Side-chain changes in a minibinder against a PemK/MazF family toxin

The target is a type II toxin-antitoxin system PemK/MazF family toxin from Methanogenium.

Target sequence: MKGCRPGDVILAPFSLGNSTYPRPLVILSVTGEGTLLVCPFTSKRPIDKPAIACAIHDFHAGGLDLFEDSYILIHEQRTITERSVRHKKGTLEPDYFRTLLESAHSLW

Starting binder sequence: SMTPEEREKRIKKLKQYLPMISRFQPAIQQFIDILEAMPGSASTKIILKEAKSILKDAKVKYVEYEQELKALQ

Here is the predicted structure of the unmutated complex.
Amino acid sequence: MKGCRPGDVILAPFSLGNSTYPRPLVILSVTGEGTLLVCPFTSKRPIDKPAIACAIHDFHAGGLDLFEDSYILIHEQRTITERSVRHKKGTLEPDYFRTLLESAHSLW
Amino acid sequence: SMTPEEREKRIKKLKQYLPMISRFQPAIQQFIDILEAMPGSASTKIILKEAKSILKDAKVKYVEYEQELKALQ
Repeated sequence: MKGCRPGDVILAPFSLGNSTYPRPLVILSVTGEGTLLVCPFTSKRPIDKPAIACAIHDFHAGGLDLFEDSYILIHEQRTITERSVRHKKGTLEPDYFRTLLESAHSLW
Repeated sequence: SMTPEEREKRIKKLKQYLPMISRFQPAIQQFIDILEAMPGSASTKIILKEAKSILKDAKVKYVEYEQELKALQ
């Protein structure tokens, strides 16, 4: 099933630091040939890295599994295969996704 | 005037920024396409206008940074 779209939040393995574990990831774009451009969520507030806070009310649908102090590491962009997606956790509100993209843009 | 150390630092930053901006443009375009496929509303029109402005600015910045990098090299 090819249901992945920009703004969706999925669960898939992602390497961050010295570990690879399934993590919530926001899809920035569908990059073709079964691949996705993604950024990870983290529960820890980074000290020297840009991160954008995401709360339950920022989801259009789903997101109930995400806990307080969730942050999106917008600069940790990776391409993953769609096959590695385990399941969909929700979809971000369009206005929030626009602000997420705007925040990424402001970093350059 | 720029020192050689400052110049090399700026070159490294531009080489980091350009691929990120390049990936950002199709992400924003896909979001715009989704919004345009939705039934129109006042809030959707505002979000769409803002997303198009962000895409335009990203395209301009890409060209500016590419020219700056060529000038420094």

All structures and binding outcomes here are computed predictions, not measurements.

(1) The first candidate makes the binder changes F31->Y and L35->V in helix 1. F31 rests against target P94, F97, R98 and L101, while L35 has no consistent contact. Under these changes, predicted binding is worse, and the starting design remains the baseline. Neither new residue is placed reliably. A hydroxyl may be unwelcome in this largely nonpolar patch, though the valine could also contribute.

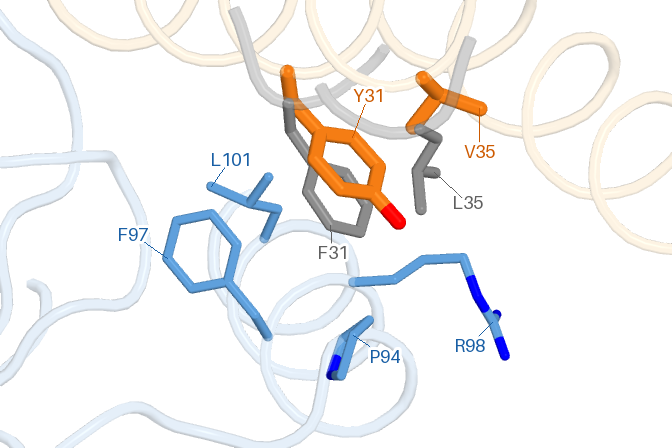
F31->Y and L35->V beside target P94, F97, R98 and L101, with old side chains gray, new ones orange and target residues blue. Here and below, any dashes link polar atoms that lie close in one sampled model; the description keeps to bonds found in a majority of the models.

(2) A27->L enlarges a helix 1 residue that touches target L28. It likely makes the binder much looser than the baseline. The resulting complex is uncertain, but the site may have room for little more than a methyl group.

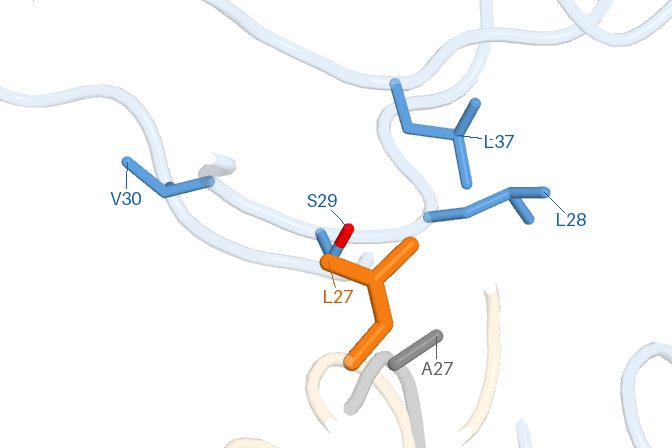
A27->L, overlaid on the baseline pose, with target L28, S29, V30 and L37.

(3) M20->W and L35->K both alter helix 1, where M20 lies against target H75 and W108 and L35 has no regular partner. Taken together, they are predicted to disfavor binding strongly. No dependable arrangement emerges. A rigid indole may fit poorly where flexible methionine adapts, although its effect is not separated from the lysine's.

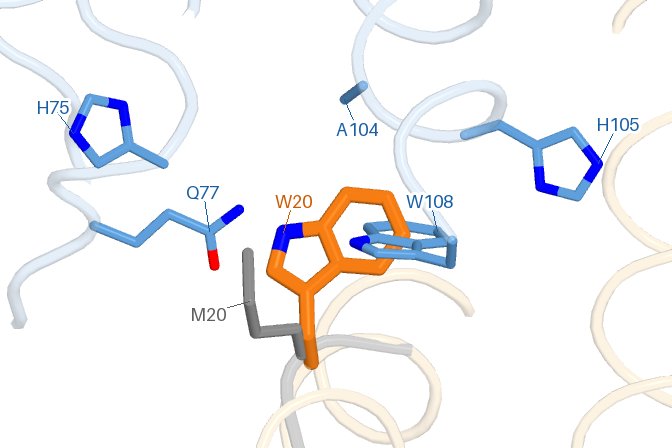
M20->W, overlaid on the baseline pose, near target H75, Q77 and W108.

(4) In helix 2, A51->W replaces a residue that grazes target R98, and D57->L one that meets target H105. With this pair, the modelled association deteriorates sharply, leaving the new contacts unresolved. Crowding by tryptophan and loss of a polar partner for the histidine are both plausible causes.

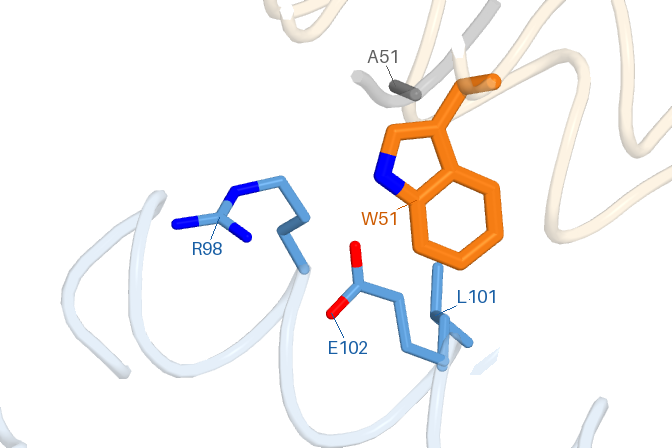
A51->W with target R98, L101 and E102.

(5) This candidate combines A27->L, beside target L28, with Y65->V in helix 2. Binder Y65 lies against target W108 and hydrogen-bonds to its backbone. The combination appears to impair predicted binding greatly, and its geometry is unclear. Valine cannot supply the tyrosine's hydrogen bond, but A27->L is already damaging alone, so the cost of Y65->V is unknown.

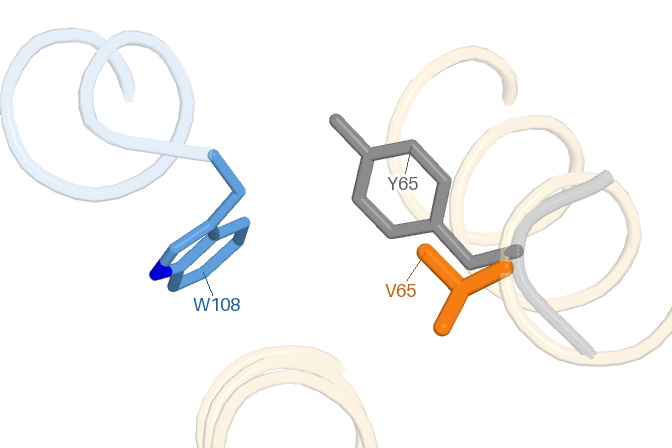
Y65->V, superimposed on the baseline pose, beside target W108.

(6) P26->S changes a helix 1 residue without a stable contact, and I54->D a helix 2 residue touching target E102 and H105. Under these changes, computed binding is far worse. The binder's position is unsettled, but aspartate would remove nonpolar surface and bring negative charge near target E102. The serine's share cannot be separated.

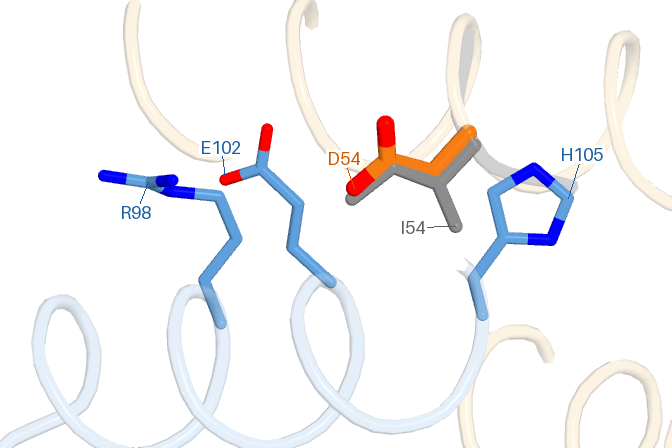
I54->D, superimposed on the baseline pose, with target R98, E102 and H105.

(7) A27->V puts a branched residue in place of the alanine facing target L28. It likely yields a much looser binder than the baseline, and no trustworthy placement results. Since valine and leucine both fare badly, the helix probably approaches this target strand too closely to accommodate either.

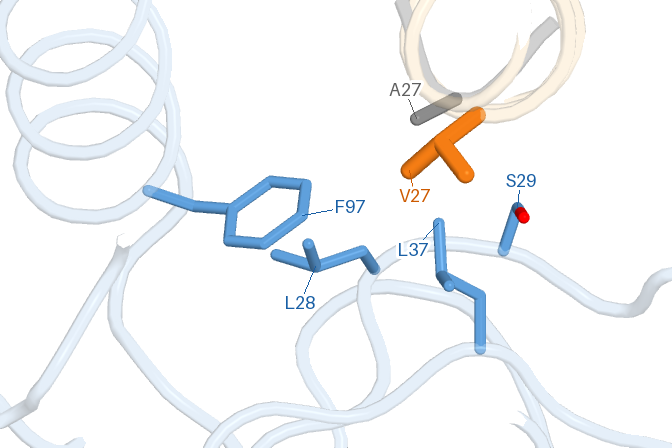
A27->V, overlaid on the baseline pose, among target L28, S29, L37 and F97.

(8) I54->L and D57->S alter helix 2, where I54 touches target E102 and H105, and D57 also meets H105. Taken together, they are predicted to favor binding strongly, and the candidate becomes the baseline. Binder L54 keeps both partners and adds target L101, while S57 hydrogen-bonds to target H105. Leucine's shape may fit the target helix better, and serine may suit the histidine, but neither change can be credited alone.

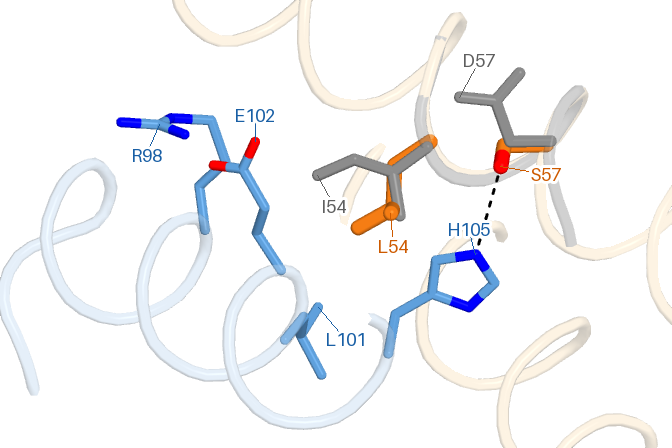
I54->L and D57->S with target R98, L101, E102 and H105.

(9) Y17->I replaces a helix 1 ring that leans on target W108. With this change, the predicted association deteriorates markedly. The isoleucine's contacts cannot be established, but a short, branched side chain probably covers the indole less well than tyrosine does.

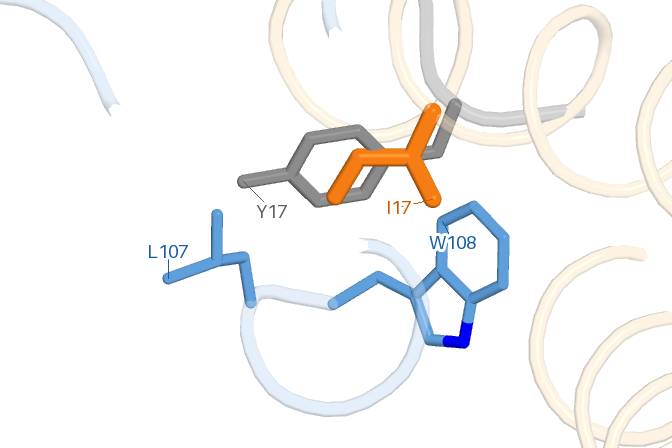
Y17->I beside target L107 and W108.

(10) Y17->V and R23->Q change helix 1 residues that touch target W108 and L37, respectively. They appear to impair modelled binding severely. Both new residues keep those partners, so the contacts alone do not explain the result. Reduced coverage of the tryptophan or loss of the arginine's charge might contribute.

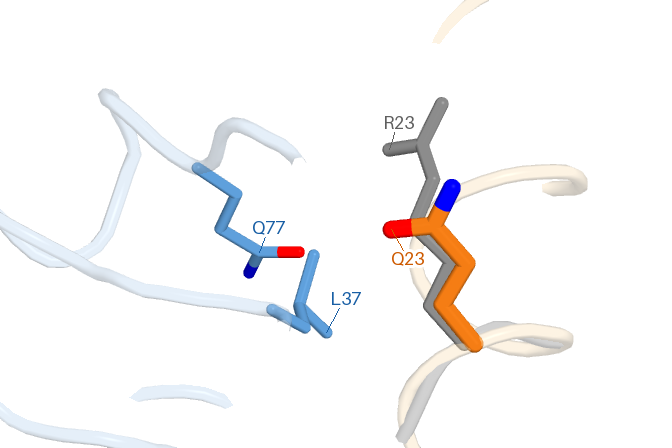
R23->Q with target L37 and Q77.

(11) P26->G replaces a helix 1 residue that only brushes target S29, and S43->E a helix 2 residue with no persistent contact. Under this pair, predicted binding is far worse. Neither new residue engages the target steadily. Elsewhere, binder Y17 loses target W108, and binder K61 loses its packing and backbone hydrogen bond with target H105. The effect may be indirect, perhaps through glycine's flexibility, though the glutamate could also matter.

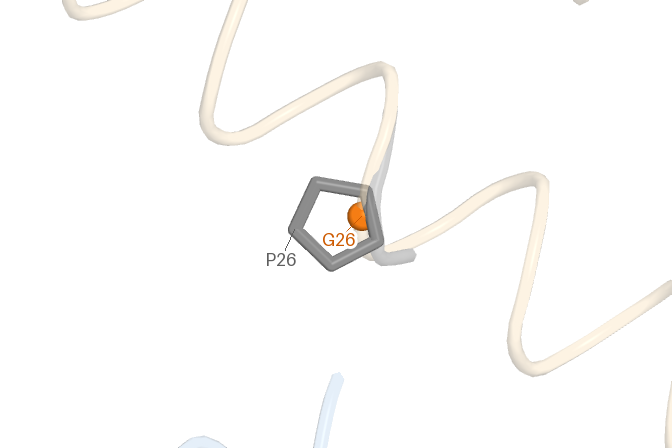
P26->G, with no target residue near enough to be drawn.

(12) F24->N replaces a helix 1 ring set against target L101, A104 and W108, while L54->Y enlarges the helix 2 residue touching target L101, E102 and H105. Together they likely make the binder far looser than the baseline. No reliable complex is obtained. Lost hydrophobic packing at position 24, excess bulk at 54, or both could be responsible.

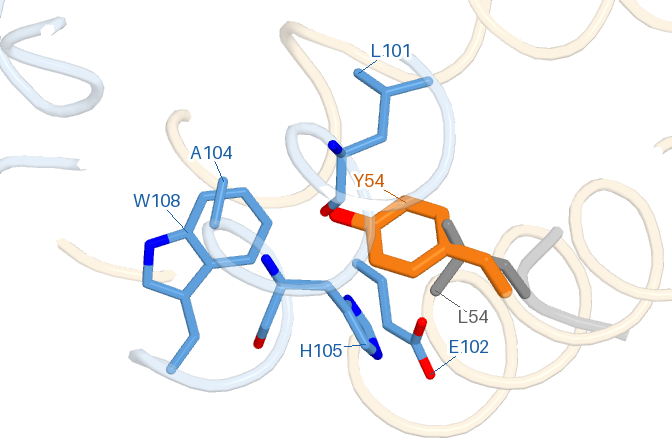
L54->Y, overlaid on the baseline pose, near target L101, E102 and H105.

(13) Y17->L removes the ring beside target W108, and E50->T alters helix 2. Binder E50 packs and forms a salt bridge with target R98, but also lies near the like-charged target D95. Jointly, the changes are predicted to disfavor binding strongly, and the new contacts are indeterminate. The result fits a preference for tyrosine at 17, without isolating the threonine's effect.

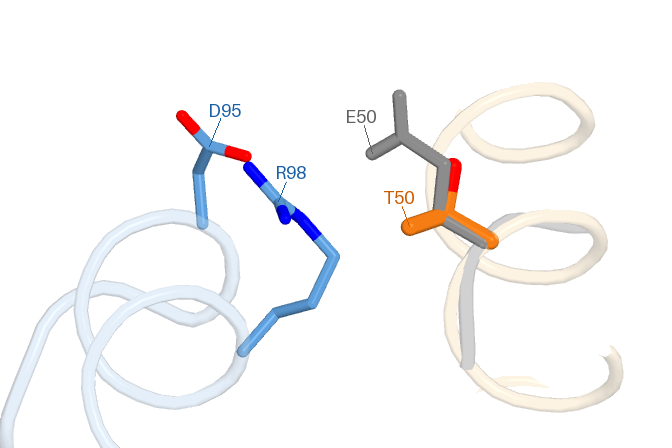
E50->T, superimposed on the baseline pose, with target D95 and R98.

(14) I47->N replaces a helix 2 residue lying against target P94, D95 and R98. With this change, the computed association improves, and the candidate becomes the baseline. N47 gives up the proline contact but touches and hydrogen-bonds to both D95 and R98 of the target. An amide, being both donor and acceptor, plausibly suits this charged pair better than a hydrocarbon. Binder E50 meanwhile loses both its salt bridge and its proximity to target D95.

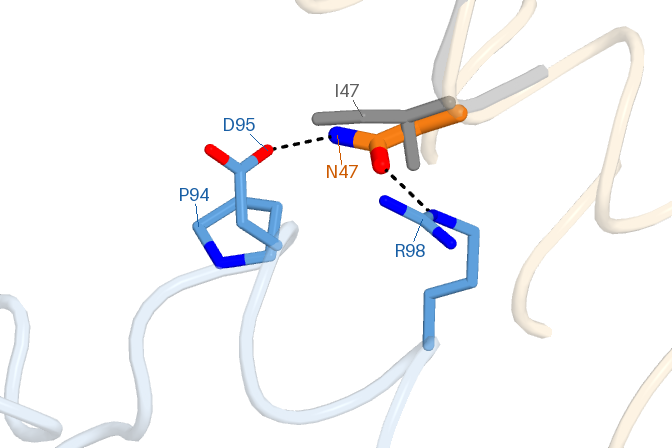
I47->N with target P94, D95 and R98.

(15) Y17->H and F24->N change two helix 1 rings that touch target W108, with F24 also meeting target L101 and A104. The pair appears to impair predicted binding greatly. Although the binding mode is uncertain, smaller, more polar residues probably cover this hydrophobic surface poorly.

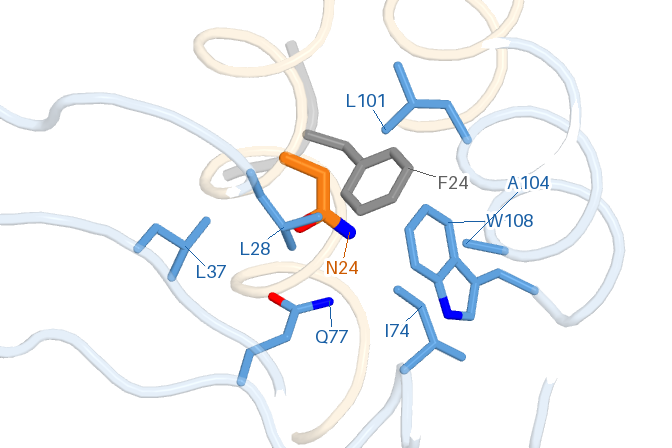
F24->N, overlaid on the baseline pose, among target residues including L101, A104 and W108.

(16) F24->R alone replaces the ring facing target L101, A104 and W108. Under this change, modelled binding is far worse. The arginine cannot be located with confidence, but burying a charge among these nonpolar residues would probably be costly.

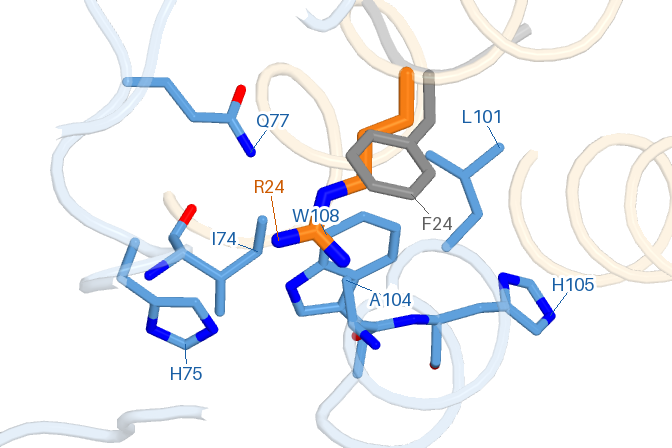
F24->R, superimposed on the baseline pose, near target L101, A104, H105 and W108.

(17) I21->L and F24->L alter helix 1, where I21 touches target W108 and F24 touches target L101, A104 and W108. They likely make the binder tighter than the baseline, and both are kept. L21 retains target W108, while L24 keeps target L101 and W108 and trades A104 for H105. Binder S57 loses its hydrogen bond to that histidine. The leucines may fit more comfortably while keeping the patch nonpolar, though their separate effects are unknown.

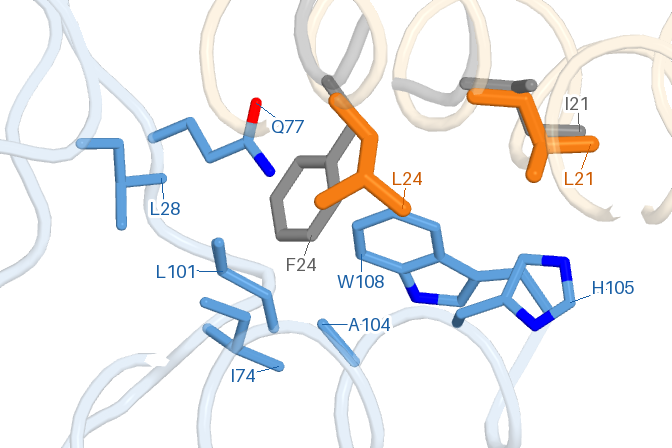
F24->L and I21->L with target L101, A104, H105 and W108.

The best design overall carries I21->L, F24->L, I47->N, I54->L and D57->S, and is predicted to bind far better than the start, with a confidently modelled interface.

Final binder sequence: SMTPEEREKRIKKLKQYLPMLSRLQPAIQQFIDILEAMPGSASTKINLKEAKSLLKSAKVKYVEYEQELKALQ

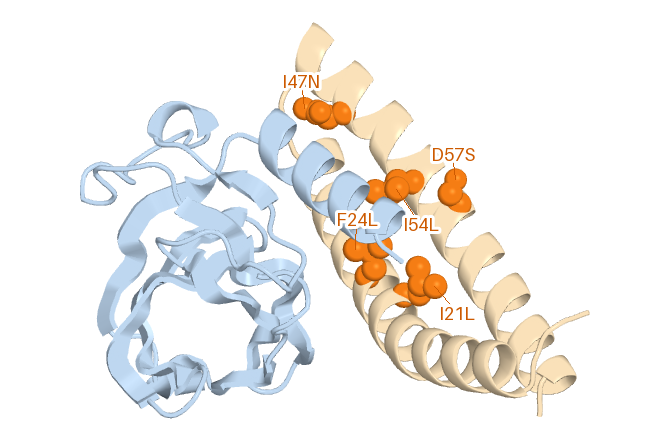
The final complex, with the target pale blue, the binder pale orange and side chains that differ from the start as orange spheres.

The predictions favor a binder that surrounds target W108 and covers the neighboring helix with nonpolar side chains. Binder Y17, M20, L21 and L24 pack around the tryptophan, while K61 and Y65 touch it and hydrogen-bond to its backbone. Tyrosine is the preferred residue at 17, and leucines at 24 and 54, each introduced alongside another change, meet target L101 and H105. Binder F31 covers target P94, F97, R98 and L101, and position 27 favors a residue as small as alanine.

Polar groups are favored where they find partners: binder N47 with target D95 and R98, binder R23 with target Q77, and binder Q30 with the backbone of target V30, although Q30 is never varied. Single changes argue against enlarging A27, placing isoleucine at 17 or placing arginine at 24. Paired changes counsel more tentatively against asparagine at 24, glycine at 26, tyrosine at 31, tryptophan at 20 or 51, and aspartate or tyrosine at 54.